Engineer: How does a small helical protein grip a surface of strands and loops, where greasy side chains lie among charged ones and every buried polar group must give up its water? The target is a T9SS type A sorting domain-containing protein from Flavobacterium.

Target sequence: MWARNAIPRYRVRMNNINKEELITNPTSFSLYPNPAVTAVTLSYSLELEGATLEIYDLTGRNITKKALSSADKEVTLSIDSYPAGMYMLVVKQADAMLWQHKLIIK

The starting binder, a 67-residue minibinder: SSSSSSIEDIMEGFMDEFQRRLTAYLKRKAENSGSEESESEEDEEIEEKFFREMRKLYRRFLKALKS

Modelled complex:
């Protein structure tokens, strides 16, 4: 009979039990080049589908929305047609905000 | 005189406030989407308020750059 309340706290060998913490923090993002001229690349690591990349201009308008695949590790956007200036890049998933970063376009 | 009003300080302050307001707007939109009836009158009011506040912020930013 297995009593679910009997968890002995042995000396923690910590084989690999930290996996559940990794689920809360497996995502990473980097954006380059910044400043950007003709294209910008977001390098990322996602575990789930449903993430989107969005770029906002200084008036708050969403000018770019692109789905991110968890099977990929980066996405490159052409910004050749965007006016030079400052923008805010946002990554969202399931309506949760994962990441924000300033983007400078020259 | 106060050199703390340099262009770099003005831009940093604007971007910090912009990021704060954008974050709050996106969070509020996400909460309303969870209420099932997205694109309601409440969503329109939240969006209108956001754009009004962003226009005010942008205008202050331009004014600061002039001085």
């Amino acid at each position: 009979m297995w009593a679910r309340n009997a968890i002995p706290r042995y000396r923690v060998r910590m084989n690999n039990i930290n996996k559940e913490e990794l689920i809360t923090n497996p995502t990473s993002f980097s954006l380059y080049p910044n400043p950007a001229v003709t294209a910008v690349t977001l390098s990322y690591s996602l575990e789930l589908e449903g993430a989107t990349l969005e770029i906002y201009d200084l008036t708050g308008r969403n000018i770019t929305k692109k789905a991110l695949s968890s099977a990929d590790k980066e996405v490159t956007l052409s910004i050749d047609s965007y006016p030079a200036g400052m923008y805010m890049l946002v990554v969202k998933q399931a309506d949760a905000m994962l990441w924000q970063h300033k983007l400078i376009i020259k | 005189s106060s050199s703390s009003s340099s262009i770099e300080d003005i831009m940093e302050g604007f971007m910090d406030e912009f990021q704060r307001r954008l974050t709050a707007y996106l969070k509020r939109k996400a909460e309303n989407s969870g209420s099932e009836e997205s694109e309601s009158e409440e969503d329109e009011e939240i969006e209108e308020k956001f754009f009004r506040e962003m226009r005010k912020l942008y205008r202050r930013f331009l004014k600061a750059l002039k001085s």

Analyst: All structures and binding effects here are model predictions, not experimental findings. The starting design has no reliable placement on the target. Each trial mutates the best design so far, the parent sequence, and is compared with it.

Engineer: With F14S/L22Q/S33N, is the predicted binder stronger or weaker?

Analyst: Weaker. All three mutations lie in the first helix, and two swap hydrophobic side chains for polar ones. Neither design docks convincingly, so no contacts explain the drop. The parent sequence stays.

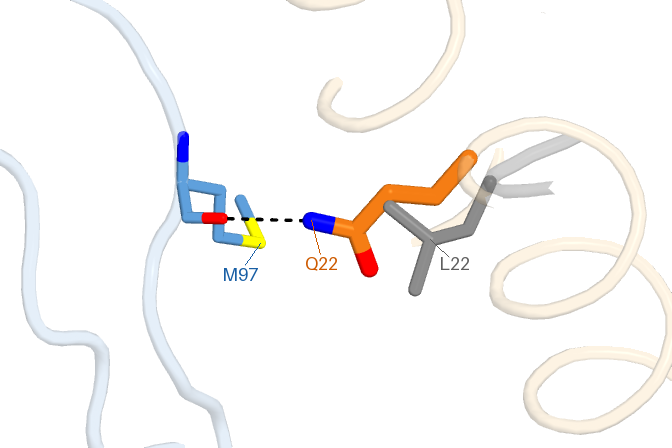
L22Q near target Met97, with the old side chain gray, the new one orange and target residues blue. Only one of the repeated predictions is pictured each time, with dashes for its possible hydrogen bonds; the text follows the consensus of the predictions, so the two can differ.

Engineer: Is F14Y/E48R/Y58K predicted to bind less well than the parent sequence?

Analyst: No, far better binding is predicted, and this becomes the parent sequence. A defined complex appears, with binder Tyr14 resting against target Leu58 and hydrogen bonding to its backbone. Arg48 and Lys58, on the binder's second helix, make no lasting contact. The new hydroxyl may help, but the three mutations share the credit.

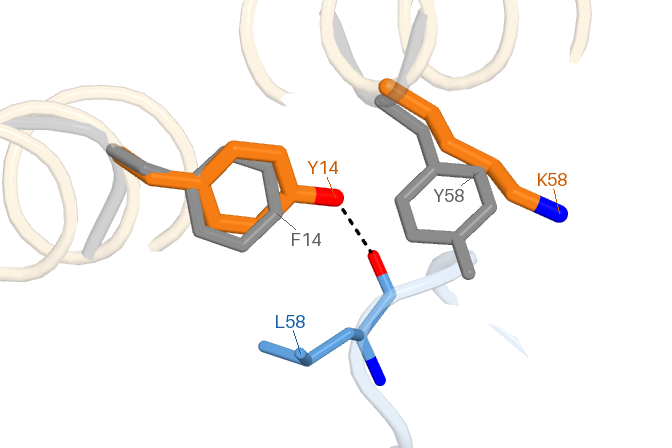
F14Y and Y58K, shown with target Leu58.

Engineer: How does Y14H/R20E/F51G compare in predicted affinity?

Analyst: It falls far short, with no dependable binding mode. Histidine replaces the tyrosine that touches target Leu58, while glycine removes a ring lying against target Gly60 and Arg61 and may loosen the second helix. Binder Arg20 has no steady partner to lose.

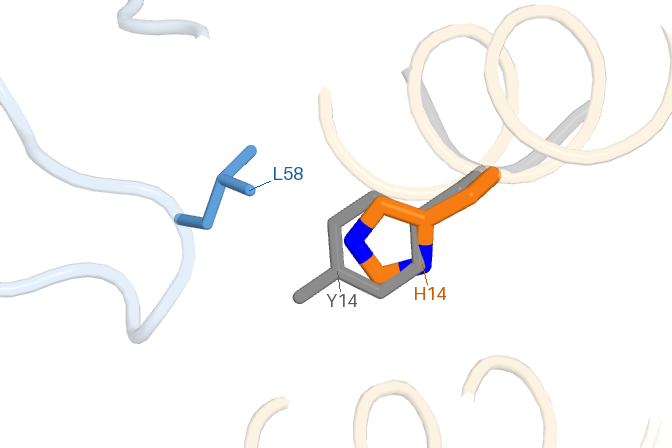
Y14H beside target Leu58.

Engineer: Does F18L/Q19M/F51Q improve predicted binding?

Analyst: No, it is much worse, and the docking becomes uncertain. In the parent sequence, Phe18 sits against target Asp57, Leu58, Gly60 and Met88, and Gln19 against target Met88 and Gln100. Losing the broad rings of both Phe18 and Phe51 plausibly leaves too little nonpolar surface to bury.

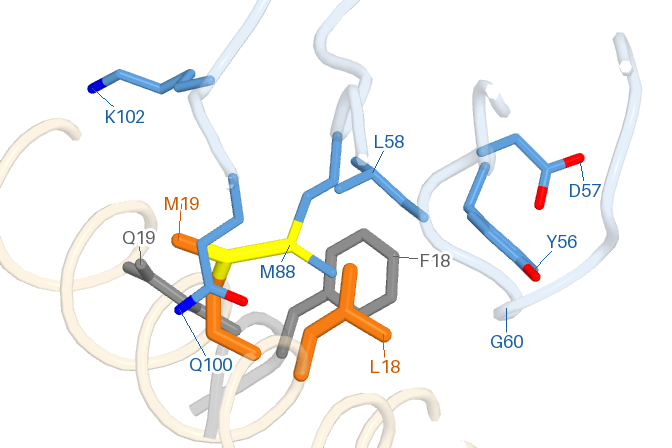
F18L and Q19M among target Tyr56, Asp57, Leu58, Gly60, Met88, Gln100 and Lys102.

Engineer: Does L26Y/K27S/F50T make the modelled binder less sticky?

Analyst: Yes, much less, with no clear placement. Binder Leu26 normally meets target Tyr56 and Val90, where tyrosine may be too bulky. Threonine probably cannot cover target Gly60 as the flat ring of Phe50 does. Binder Lys27 has no regular contact.

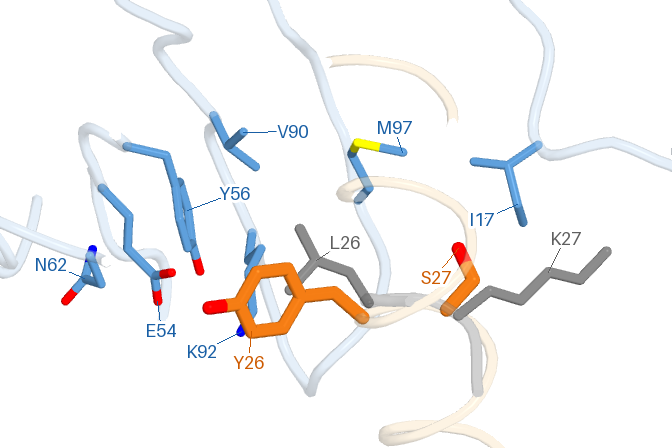
L26Y and K27S, with target residues including Tyr56, Val90, Lys92 and Met97.

Engineer: What is the expected effect of M15E/Q19I/R20Y?

Analyst: Binding is expected to diminish sharply, and the complex is no longer well defined. Binder Met15 lies against target Leu58, Met86 and Lys102. Glutamate might pair with that lysine, but it would also bring charge against two greasy side chains. Ile19 alters the neighbor of target Met88 and Gln100 too, so the cause is not isolated.

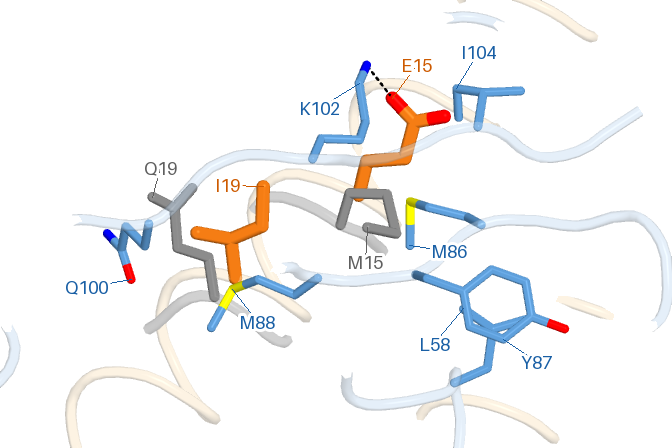
M15E and Q19I near target Leu58, Met86, Met88, Gln100 and Lys102.

Engineer: Would you call F18I/L22I/L26G a stronger or weaker binder in the model?

Analyst: Far weaker, without a credible docking. Binder Phe18, Leu22 and Leu26 form a stripe along one helix face, with Leu22 on target Tyr56 and Met88. Isoleucine branches close to the backbone and glycine has no side chain, so the stripe probably loses both its fit and some helical stability.

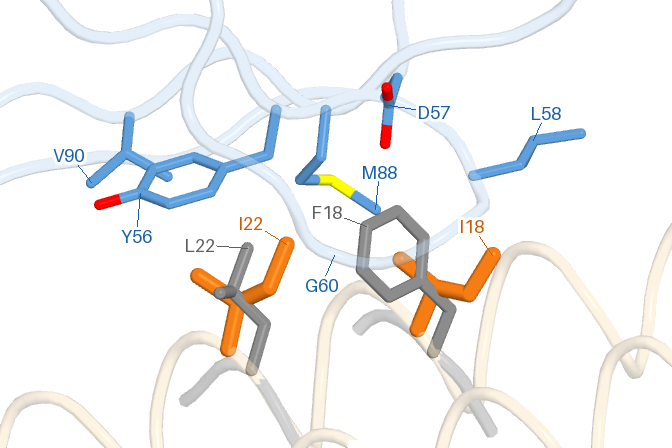
F18I and L22I facing target Tyr56, Asp57, Leu58, Gly60, Met88 and Val90.

Engineer: Is Y14F/T23D expected to bind less well?

Analyst: Yes, far weaker binding is predicted, and its position on the target is unresolved. Phenylalanine lacks the hydroxyl that can bond to the backbone of target Leu58. Aspartate puts a charge where binder Thr23 touches target Met97 and hydrogen bonds to target Gln100. Either change could be responsible.

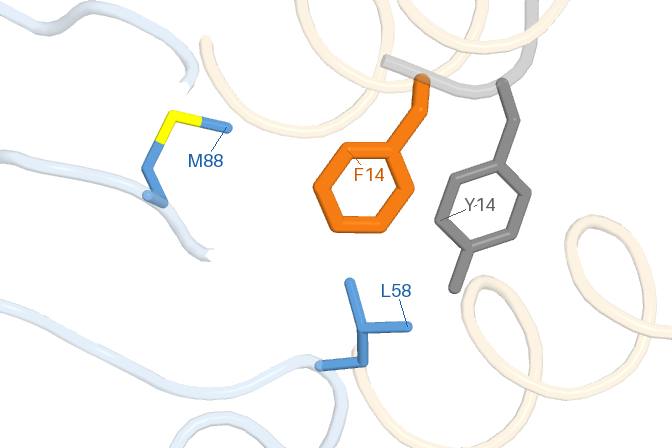
Y14F with target Leu58 and Met88.

Engineer: Where does Y14V/L26I/M54Q stand in predicted affinity?

Analyst: Below the parent sequence, though it still docks. Val14 gives up target Leu58 for target Met86. Ile26 keeps target Tyr56 and trades Val90 for Lys92 and Met97. Gln54 touches target Thr59, as methionine does, and adds a hydrogen bond to the backbone of target Leu58. These contacts don't explain the decline, but a new hydrogen bond evidently guarantees no gain.

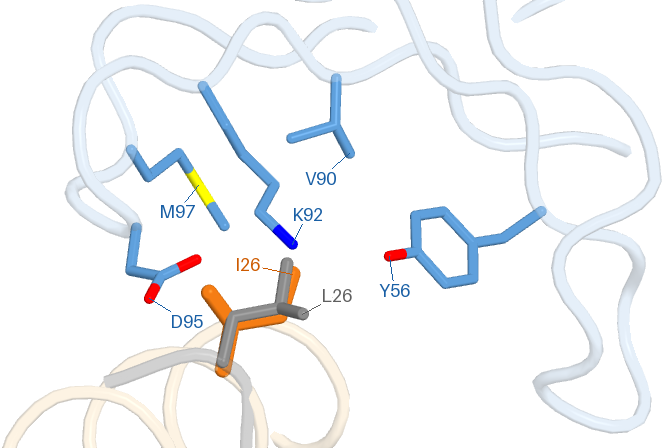
L26I among target Tyr56, Val90, Lys92, Asp95 and Met97.

Engineer: Is F18L/L22F/L26E predicted to bind better?

Analyst: No, much worse, with no trustworthy arrangement. The binder's stripe shrinks at position 18, swells at 22 and gains a charge at 26, beside target Tyr56 and Val90. Moving the ring one helical turn apparently cannot compensate, although the glutamate alone might account for the loss.

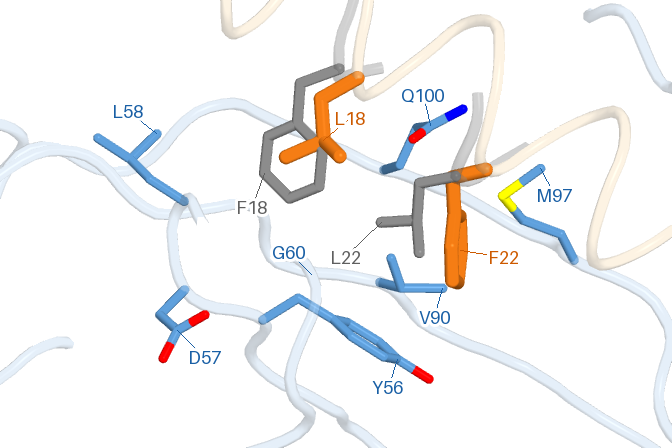
F18L and L22F near target Tyr56, Asp57, Leu58, Gly60 and Val90.

Engineer: With M15A/F18W/M54E, is the binder predicted to lose stickiness?

Analyst: Yes, a great deal, along with any clear docking. Alanine lacks methionine's reach toward target Met86 and Lys102, tryptophan may overfill the space Phe18 occupies, and glutamate places a charge against target Thr59. The parent sequence is unchanged.

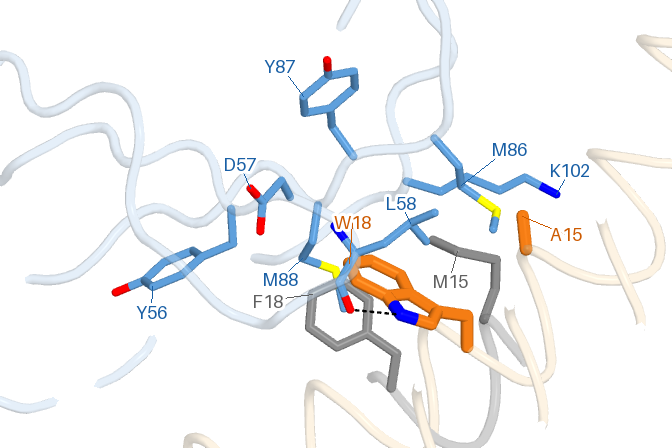
F18W and M15A with target Tyr56, Leu58, Met86, Met88 and Lys102.

Engineer: What should I expect from Y14I/R20K?

Analyst: A large enhancement in predicted binding, making this the parent sequence. Ile14 leaves target Leu58 and settles on target Met86, so the tyrosine's hydrogen bond is dispensable. Binder Met54 and Leu57 now cover target Leu58 as Met15 leaves it, and Phe18 exchanges target Gly60 for Tyr87. Position 20 has no steady contact either way, so I infer that isoleucine allows a better nonpolar fit. Valine also reaches Met86, but is smaller and comes with different mutations.

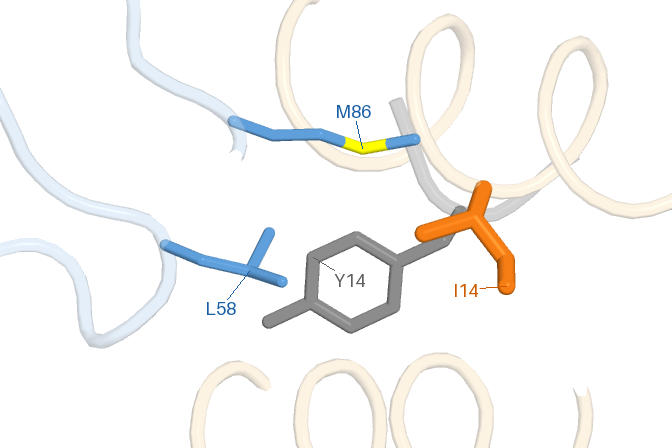
Y14I beside target Leu58 and Met86.

Engineer: Is M15L/L26E/S33P computed to be stronger or weaker?

Analyst: Far weaker, and it cannot be placed reliably. Binder Leu26 now contacts target Tyr56, Val90, Lys92 and Met97, a largely nonpolar setting that likely disfavors glutamate despite the lysine. Leucine reshapes the Met15 contact with target Met86 and Lys102, and proline may disrupt the helix where Ser33 grazes target Asp95.

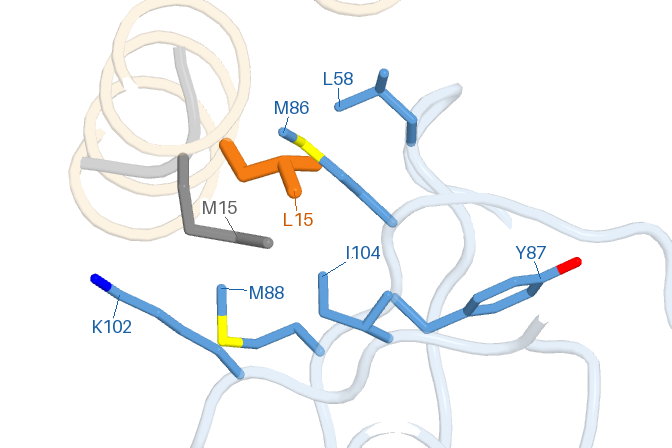
M15L near target Leu58, Met86, Tyr87, Met88, Lys102 and Ile104.

Engineer: Would one predict poorer binding from Q19A/F50L/L57R?

Analyst: Yes, far poorer, with no settled complex. Alanine shortens the side chain meeting target Met88 and Gln100. On the second helix, leucine replaces the ring over target Gly60, and arginine puts a charge against target Leu58. Those two could plausibly undo that helix's hold on the loop.

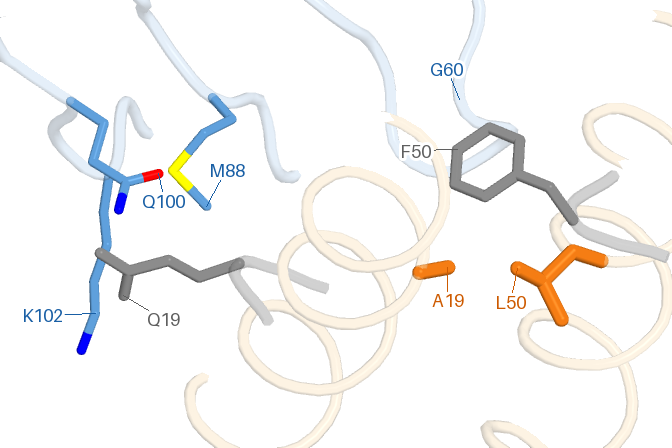
Q19A and F50L with target Gly60, Met88, Gln100 and Lys102.

Engineer: How does the modelled affinity of I14M/Q19H/L26N compare?

Analyst: It is far below the parent sequence's, and the docking is doubtful. Flexible methionine replaces Ile14 at target Met86, histidine brings a ring toward target Met88 and Gln100, and asparagine offers a polar amide to target Tyr56 and Val90. I suspect the asparagine, but nothing separates the three.

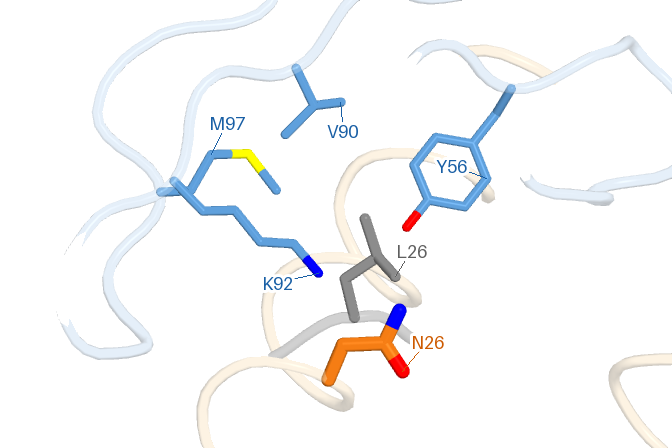
L26N among target Tyr56, Val90, Lys92 and Met97.

Engineer: Does predicted binding go up with K20R/S33A/F61Y?

Analyst: Yes, and this becomes the parent sequence. Binder Tyr61 touches target Leu58 and Met86 just as phenylalanine does, Ala33 still only brushes target Asp95, and Arg20 remains unpartnered. Binder Met15 gains target Ile104. Alanine may steady the helix, but such similar contacts leave the gain largely unexplained.

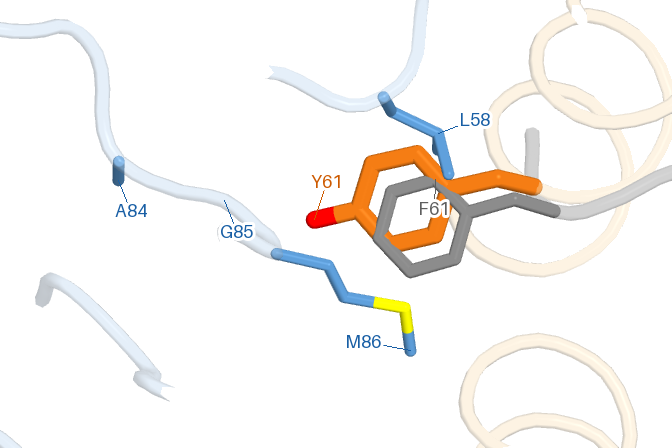
F61Y beside target Leu58, Ala84, Gly85 and Met86.

Engineer: Is Q19A/T23A modelled as less sticky?

Analyst: No, about equally sticky, so the parent sequence stays. Ala19 keeps target Met88 and makes a backbone hydrogen bond with target Gln100, but loses target Lys102. Ala23 keeps target Met97 without threonine's bond to Gln100, and binder Met15 loses target Ile104. Both polar side chains seem optional, which suggests that the trouble with Q19A/F50L/L57R lies in the second helix.

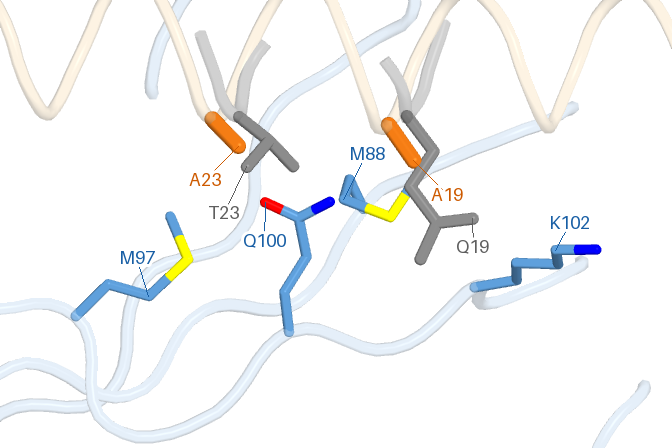
Q19A and T23A facing target Met88, Met97, Gln100 and Lys102.

Engineer: Which design is best overall?

Analyst: The one carrying F14I/S33A/E48R/Y58K/F61Y relative to the start. It has a confidently modelled interface and is predicted to bind far better than the starting design.

Its sequence: SSSSSSIEDIMEGIMDEFQRRLTAYLKRKAENAGSEESESEEDEEIERKFFREMRKLKRRYLKALKS

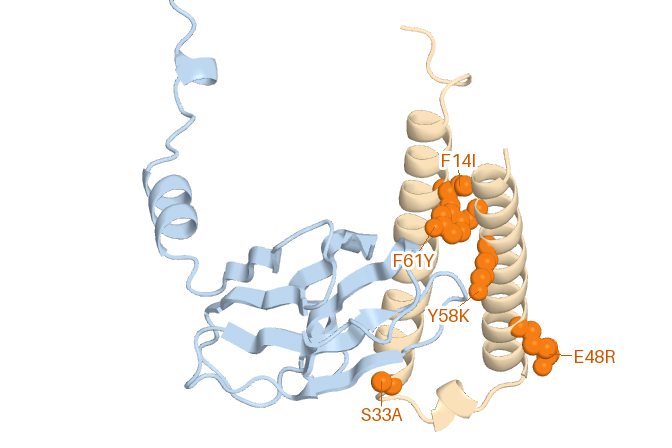
The whole final complex, with the target pale blue, the binder pale orange and side chains that differ from the start as orange spheres.

Engineer: What does this target want from a binder?

Analyst: The predictions favor a closely fitted nonpolar face on two helices. On the first, binder Met11, Ile14 and Met15 gather around target Met86. Phe18 spans target Tyr56 to Leu58 and Met86 to Met88, while Leu22 and Leu26 continue the stripe across target Tyr56, Met88, Val90 and Met97. Binder Asp16 adds a salt bridge to target Lys102, though no trial tests it.

On the second helix, they favor rings at Phe50 and Phe51 over target Gly60, with binder Met54, Leu57, Lys58 and Tyr61 surrounding target Leu58. Binder positions 19 and 23 accept alanine, and position 20 takes lysine or arginine.

The predictions disfavor variants that resize Phe18, remove the rings at 50 or 51, put charges at binder positions 15, 26, 54 or 57, or bring glycine or proline into the helices. Because those mutations come in groups, each warning is an inference. Overall, the predictions favor well-matched hydrophobic shape over extra hydrogen bonds.